# Designing an antibody Fv against a bacterial DUF86 domain-containing protein

Target, a DUF86 domain-containing protein: MSRRDWKILFEDIVESINKIEEYIKGLSFEDFSHNSLIIDAVVRNIEIIGEASKNMPQAIQNKFHDIPWQKLKGIRNRIVHEYFKIDVSIIWFIIQNELNSLKGNIEKHLKEG

Starting Fv, with VH and VL each numbered sequentially: VH: EVQLVQSGAEVKKPGSSVKVSCKASGGIFSDYTFSWVRQAPGQGLEWMGVIDLSDGRINYAQKFQGRVTITADESTSTAYMELSSLRSEDTAVYYCARGPNFLLPGTGGDYWGQGTLVTVSS VL: NFMLTQPHSVSESPGKTVTISCTRSSGDIGVGLVQWYQQRPGSAPTTVIYDNKKRPSGVPDRFSGSIDSSSNSASLTISGLKTEDEADYYCQSVVSSNSPGVFGGGTKLTVL

Predicted complex (target, then binder):
Amino acid sequence: MSRRDWKILFEDIVESINKIEEYIKGLSFEDFSHNSLIIDAVVRNIEIIGEASKNMPQAIQNKFHDIPWQKLKGIRNRIVHEYFKIDVSIIWFIIQNELNSLKGNIEKHLKEG
Amino acid sequence: EVQLVQSGAEVKKPGSSVKVSCKASGGIFSDYTFSWVRQAPGQGLEWMGVIDLSDGRINYAQKFQGRVTITADESTSTAYMELSSLRSEDTAVYYCARGPNFLLPGTGGDYWGQGTLVTVSS
Amino acid sequence: NFMLTQPHSVSESPGKTVTISCTRSSGDIGVGLVQWYQQRPGSAPTTVIYDNKKRPSGVPDRFSGSIDSSSNSASLTISGLKTEDEADYYCQSVVSSNSPGVFGGGTKLTVL
Repeated sequence: MSRRDWKILFEDIVESINKIEEYIKGLSFEDFSHNSLIIDAVVRNIEIIGEASKNMPQAIQNKFHDIPWQKLKGIRNRIVHEYFKIDVSIIWFIIQNELNSLKGNIEKHLKEG
Repeated sequence: EVQLVQSGAEVKKPGSSVKVSCKASGGIFSDYTFSWVRQAPGQGLEWMGVIDLSDGRINYAQKFQGRVTITADESTSTAYMELSSLRSEDTAVYYCARGPNFLLPGTGGDYWGQGTLVTVSS
Repeated sequence: NFMLTQPHSVSESPGKTVTISCTRSSGDIGVGLVQWYQQRPGSAPTTVIYDNKKRPSGVPDRFSGSIDSSSNSASLTISGLKTEDEADYYCQSVVSSNSPGVFGGGTKLTVL
């Protein structure tokens, strides 16, 4: 059971985004889609993002409206297709299009308090 | 059940504005994106803009930048699109569509309103 | 900034299989998520495929979607073709929730 304050949870999300960015650096979608080790590492960090979001106190979620809390809490279910298959296209879409904006908003809130 | 119900057809003069509404029922309004798409007579679908209610981001097609304004009212579960400085070539059926949210579990694809015919004539 | 190209029309006989292509002009088709819409004359579009290959509830499993990186395209495949499948079909690619959703030009499907 987590005993972290909300800033630690935000830092965990940012750290997981940074790890994902490092793991995919220089890869095309084709490279990523054929690399099961990198896919597994990315999936683990996406799950950490989702879990940290679920543990965030409701008062903090209500305070920071530019964080898509419901999206983040459901992120694991988003990347799984029927029969619990990993949906590599959805993972790649999230990596390429959504994570950097999320990181920027979180870092802003960590700085401003 | 998800439904998108749009406001009725309008006839407008060049230079005026039109505001089309799109009332959503079913599901949580603020979890989704709402897009506006138009279709001129005999033509294909043309994207106009989107509002992502989960984080408040709005984006407009460059062609309509400066003429289109997309808003939403969460208390009434209604999205709006206003197009100003109307021209005859703006005559089209205007659709709202509720798109999937890429970071939420999907239960289906896009849902489309019935369309609103806007006729611009002098 | 890219375009999606579809054939203007396709036709096939009832009971057969048809494939409608959607080719992306630049950049990787795989970085976006592709939807397919069916539009009958005088009606609003309806979704038959979303997120590249998923079917909404109520859409029969004879509709399927796929992505082909080698041709940089998406495809809608309709098997067991029925006369009610006669419609216009549009592909769309969305690269983020706050970016333009690019539409293909549409394909008229005729069922002979």

All structures and binding outcomes here are computational predictions, and none comes from an assay.

## The CDR3 loops and their neighbors

Candidate 1 is VH L103F + VL S97F. In the starting Fv, VH L103 rests against target K71, I75 and I94, and VL S97 makes a backbone hydrogen bond with target E98. Would this variant outcompete the parent sequence?

Result: Yes, by a wide predicted margin, and both substitutions enter the parent sequence. VH F103 lies against target K71 and E98, while VL F97 only grazes target N97. Hydrogen bonds involving backbone atoms now join VH R57 to target N97 and VL G30 to target S89, and VL V31 meets target F29. The rings may seat the whole Fv better, though neither can be credited alone.

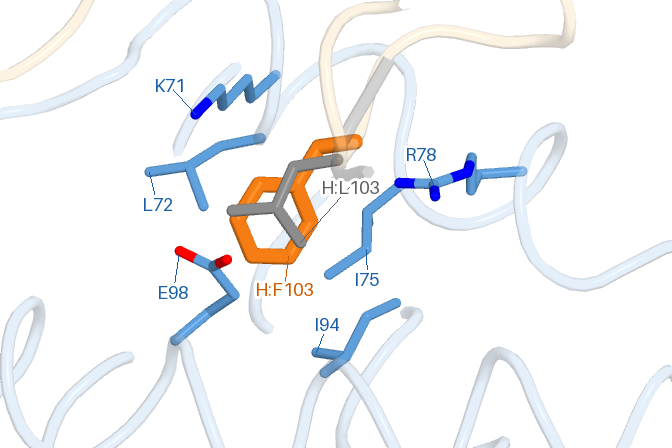
VH L103F, with the old side chain gray, the new one orange, and target residues including K71, I75, I94 and E98 blue. These views use one predicted model apiece and draw its polar contacts as dashes; a bond that most other predictions lack is treated as absent in the text.

Candidate 2 is VH S54Y + F102V. VH S54 touches target P68 and hydrogen-bonds to target K71, while VH F102 brushes target R78 and F93. Do these substitutions cost anything in binding?

Result: Yes, much predicted binding is lost, so the parent sequence stays. VH Y54 still touches target P68, and VH V102 grazes target K71. That lysine loses both the hydrogen bond and its salt bridge with VH D52, suggesting that the pair disrupts a useful polar cluster.

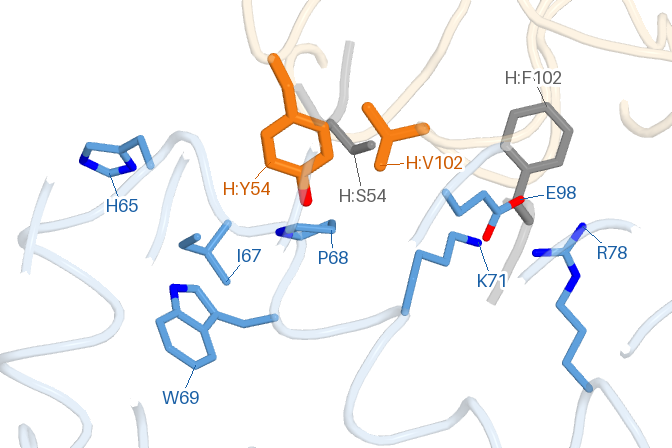
VH S54Y + F102V near target P68, K71 and R78.

Candidate 3 is VH P105Q + VL K54I. VH P105 lightly touches target R78, and VL K54 hydrogen-bonds to that arginine's backbone. Does this variant improve binding?

Result: No, it is a predicted regression and is dropped. VH Q105 finds no stable partner, and VL I54 leans on target H81. An isoleucine side chain cannot donate a hydrogen bond, which may account for part of the decline.

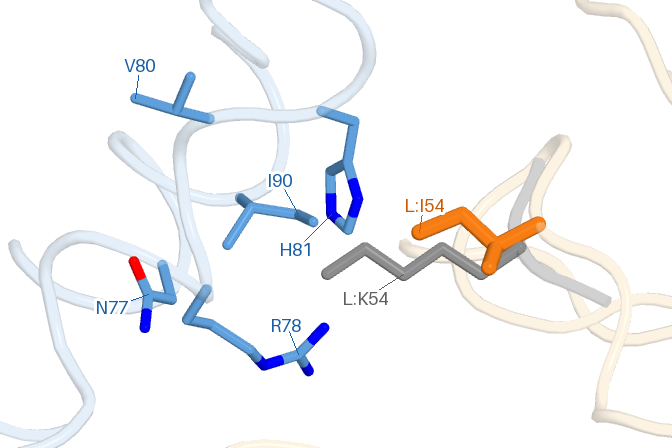
VL K54I beside target R78, V80 and H81.

Candidate 4 is VH N101S + VL S96K. VH N101 has no lasting target contact, and VL S96 skims target F93 and N97. Which way does affinity move?

Result: Sharply downward in the prediction, and neither substitution is kept. VH S101 grazes target R78, and VL K96 gains packing and a backbone hydrogen bond with target N97. VH D52 now lies near target E98, so repulsion between the acids may contribute, but the contacts do not explain so large a loss.

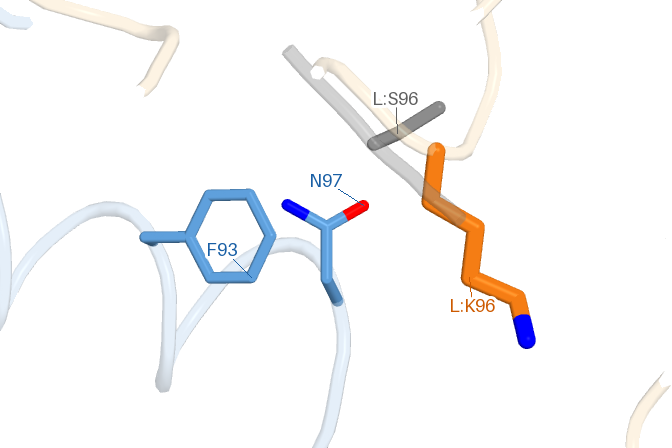
VL S96K with target F93 and N97.

Candidate 5 is VH L104Y + VL R55W. VH L104 sits against target Q70 and K71, while VL R55 just reaches target E82. How would the pair change engagement with the target?

Result: Modelled engagement is about the same, and the parent sequence stands. VH Y104 makes only faint contact with target Q70, as VL W55 does with target E82. Both positions seem to have room for an aromatic ring without rewarding it.

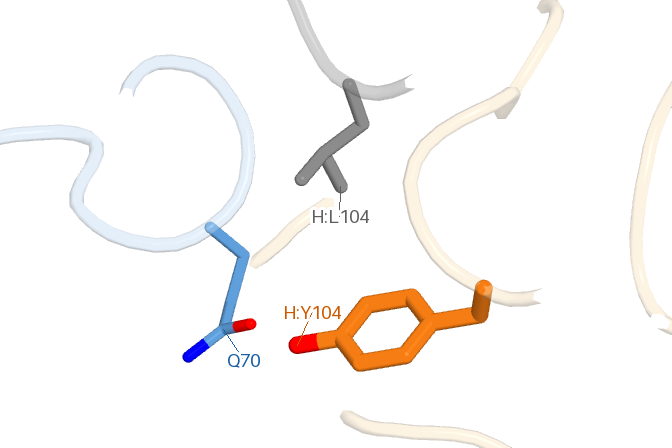
VH L104Y near target Q70, with the old binder laid onto the new pose.

## Around target I90, K71 and H81

Candidate 6 is VH D55N + VL L33W. VH D55 lies near the similarly charged target E98, and VL L33 nestles against target S89, I90 and F93. Would this variant outcompete the parent sequence?

Result: No, it is expected to lose heavily and is discarded. No reliable binding arrangement emerges, so its contacts are unknown. Removing a like charge should be benign, which makes crowding by tryptophan the likelier cause, although the two effects are not separated.

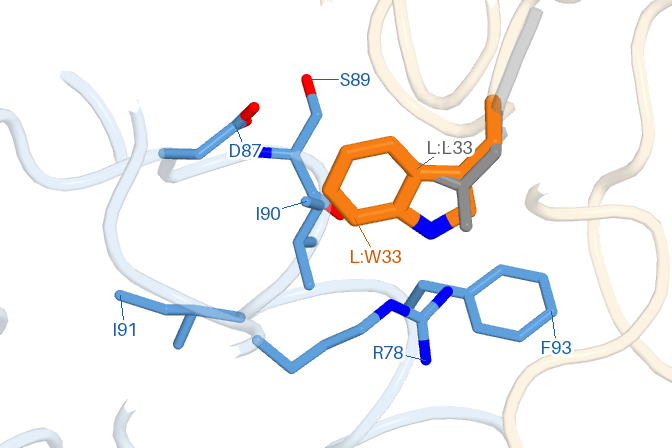
VL L33W among target S89, I90 and F93, with the variant laid onto the parent sequence's pose.

Candidate 7 is VH D52I + F102Y. VH D52 forms a salt bridge with target K71, and VH F102 has glancing contact with target R78 and F93. Is there a cost in binding?

Result: Yes, computed binding falls, and the pair is set aside. VH Y102 gains packing and a backbone hydrogen bond with target K71, but VH I52 holds nothing steadily. VH S54 and R57 lose their hydrogen bonds, and VH D31 leaves target Q70. The tyrosine's contacts apparently cannot replace the charge pair and its surrounding network.

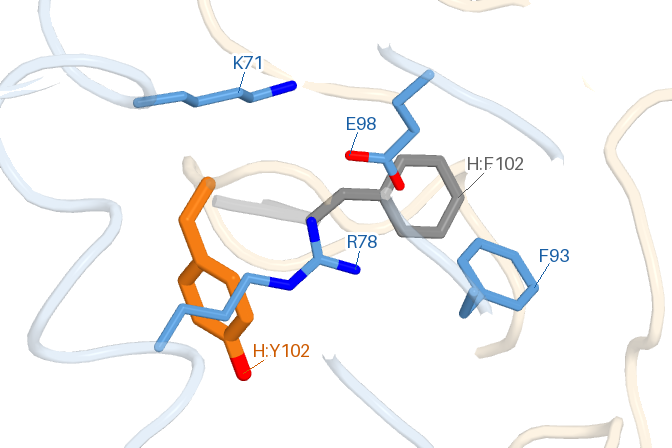
VH F102Y with target K71, R78 and F93.

Candidate 8 is VH N101S + VL K53S. VH N101 lacks a steady partner, while VL K53 rests on target H81. Is this variant an improvement in binding?

Result: No, binding is predicted to regress, and the parent sequence remains. VL S53 hydrogen-bonds to target H81, VH S101 brushes target R78, and VH S54 adds packing against target K71. These contacts leave the decline unexplained. VH N101S also appears in candidate 4, making it a suspect without isolating it.

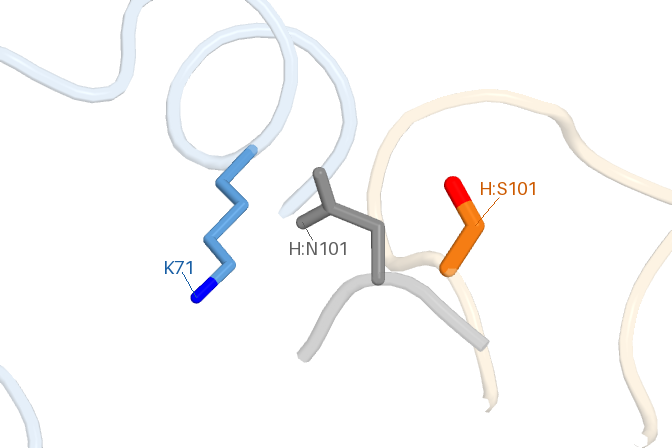
VH N101S near target K71.

## Around target N97, R78 and Q70

Candidate 9 is VL V95E + F97P. VL V95 makes a backbone hydrogen bond with target N97, which VL F97 touches lightly. In which direction does affinity move?

Result: Predicted affinity drops steeply, so neither change carries forward. VL E95 preserves the backbone bond and VL P97 presses against target F93 and N97, but VH R57 loses its bond to target N97. Proline may constrain the loop unfavorably, or the added charge may be poorly accommodated.

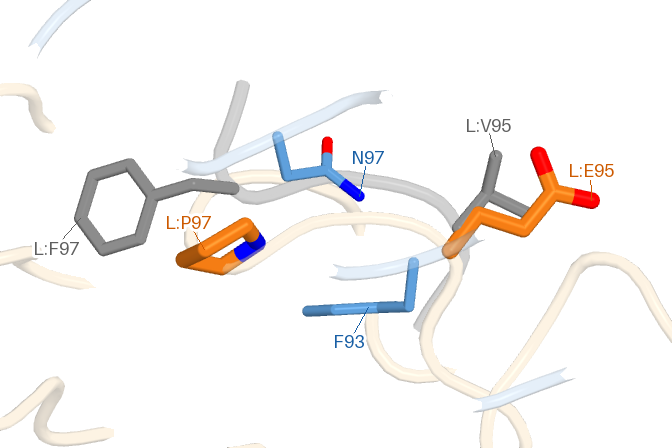
VL V95E + F97P beside target F93 and N97.

Candidate 10 is VH D52L + VL K54Q. VH D52 pairs with the charge of target K71, and VL K54 bonds to the backbone of target R78. How would engagement change?

Result: It weakens in the model, and the variant is dropped. The Fv shifts, with VL Q54 hydrogen-bonding to target H81, VH F102 meeting target P68 and VH L104 meeting target F93. VH L52 has no stable contact, and VH D31, S54 and R57 lose the same interactions as in candidate 7. The repetition suggests that the aspartate helps position VH.

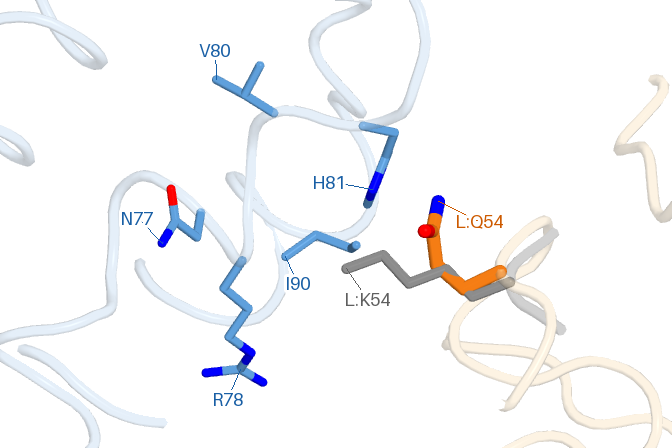
VL K54Q with target R78, V80 and H81.

Candidate 11 is VH D31Y + P105Y. VH D31 lies against target Q70, and VH P105 skims target R78. Would this variant beat the parent sequence to the target?

Result: No, it is predicted to fall far behind and is not kept. Neither tyrosine settles on the target, the hydrogen bonds from VH S54 and R57 vanish, and VL D51 loses its salt bridge with target R78. Added bulk or the loss of proline's rigidity may disturb both chains' contacts.

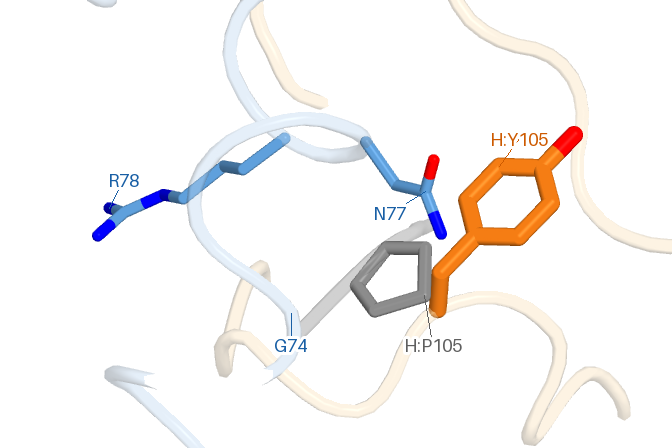
VH P105Y near target G74, N77 and R78.

Candidate 12 is VH S54Y + F103H. VH S54 contacts target P68 and hydrogen-bonds to target K71, while VH F103 lies along target K71 and E98. Does this pair cost any binding?

Result: Yes, the predicted loss is large, and the parent sequence is retained. The Fv cannot be placed with confidence, so no new contacts can be read. VH S54Y also features in candidate 2's large loss, but exchanging phenylalanine for the smaller, more polar histidine could hurt too.

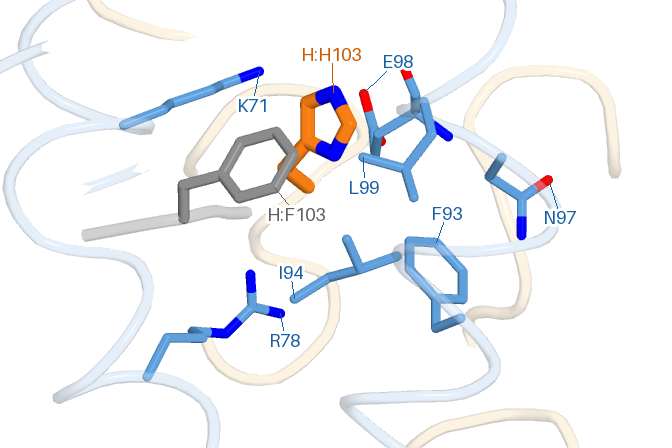
VH F103H near target K71, I94 and E98, with the variant laid onto the parent sequence's pose.

## The CDR1 loops and their neighbors

Candidate 13 is VH N101L + VL V31T. VH N101 makes no persistent contact, and VL V31 sits against target F29. Does this variant improve binding?

Result: No, predicted binding is neither better nor worse, and the pair is not adopted. VH L101 grazes target K71, and VL T31 touches target F29 and W92. Threonine resembles valine in shape, which probably preserves the fit.

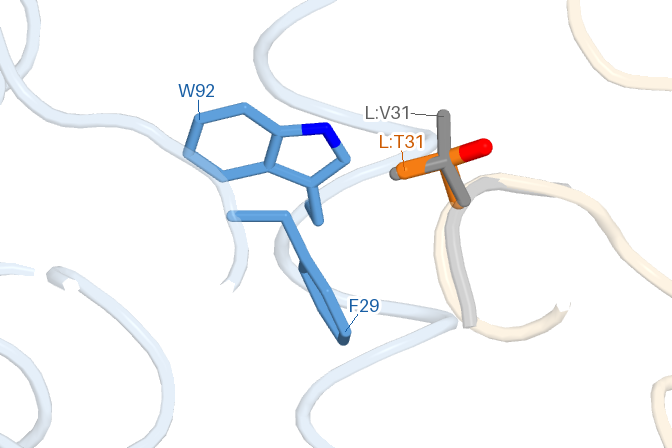
VL V31T beside target F29 and W92.

Candidate 14 is VH D31S + F102V. VH D31 rests on target Q70, and VH F102 brushes target R78 and F93. Where does affinity move?

Result: Computed affinity stays about level, leaving the parent sequence in place. VH S31 keeps the contact with target Q70, and VH V102 settles against target R78. Neither the acid nor the ring appears essential, which points to VH S54Y as the likelier problem in candidate 2.

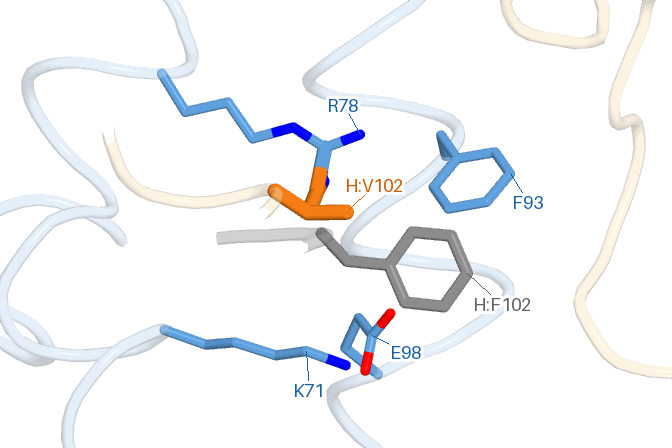
VH F102V among target K71, R78 and F93.

Candidate 15 is VL G30L + N98K. VL G30 makes a backbone hydrogen bond with target S89, and VL N98 has no regular target partner. How would these substitutions alter engagement?

Result: They strengthen predicted engagement, and both enter the parent sequence. VL L30 keeps the backbone bond and lies against target F29, while VL D28 gives up its contact with that ring. VL K98 has no steady contact. Leucine covering an aromatic surface is a plausible source of the gain, though a contribution from the lysine cannot be excluded.

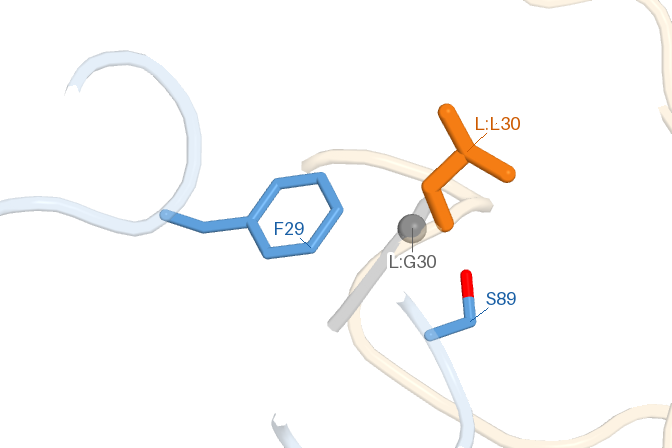
VL G30L with target F29 and S89.

## The whole interface

The best design overall combines VH L103F with VL G30L + S97F + N98K and is predicted to bind far better than the starting Fv.

Its sequence: VH: EVQLVQSGAEVKKPGSSVKVSCKASGGIFSDYTFSWVRQAPGQGLEWMGVIDLSDGRINYAQKFQGRVTITADESTSTAYMELSSLRSEDTAVYYCARGPNFFLPGTGGDYWGQGTLVTVSS VL: NFMLTQPHSVSESPGKTVTISCTRSSGDILVGLVQWYQQRPGSAPTTVIYDNKKRPSGVPDRFSGSIDSSSNSASLTISGLKTEDEADYYCQSVVSFKSPGVFGGGTKLTVL

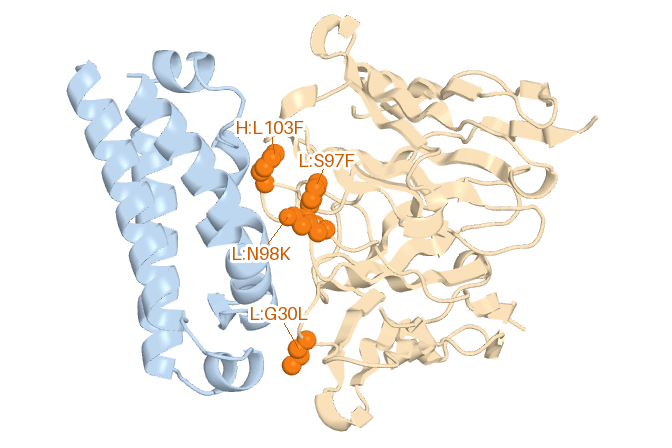
The final complex, with the target pale blue, the binder pale orange and the side chains that differ from the start as orange spheres.

On VH, the predictions favor surrounding target K71 with an acid at position 52 and a phenylalanine at 103. They also favor a small serine at VH 54 beside target P68, and VH R57 bonding to the backbone of target N97.

On VL, they favor aliphatic side chains at 30 against target F29 and at 33 against target I90 and F93, with valine or threonine at 31. Charged residues serve the polar patch: VL D51 pairs with target R78, and VL K54 bonds to the backbone of target R78 and V80. VL V95 and F97 hold target N97 through backbone hydrogen bonds.

The predictions argue against hydrophobic replacements for VH D52, large rings at VH 54 or VL 33, and replacing VH P105 or VL K54, although each lesson rests on paired substitutions. Added contacts alone are a poor guide, since several variants gain them and still lose predicted binding. The favored approach adds hydrophobic packing while preserving the salt bridges to target K71 and R78.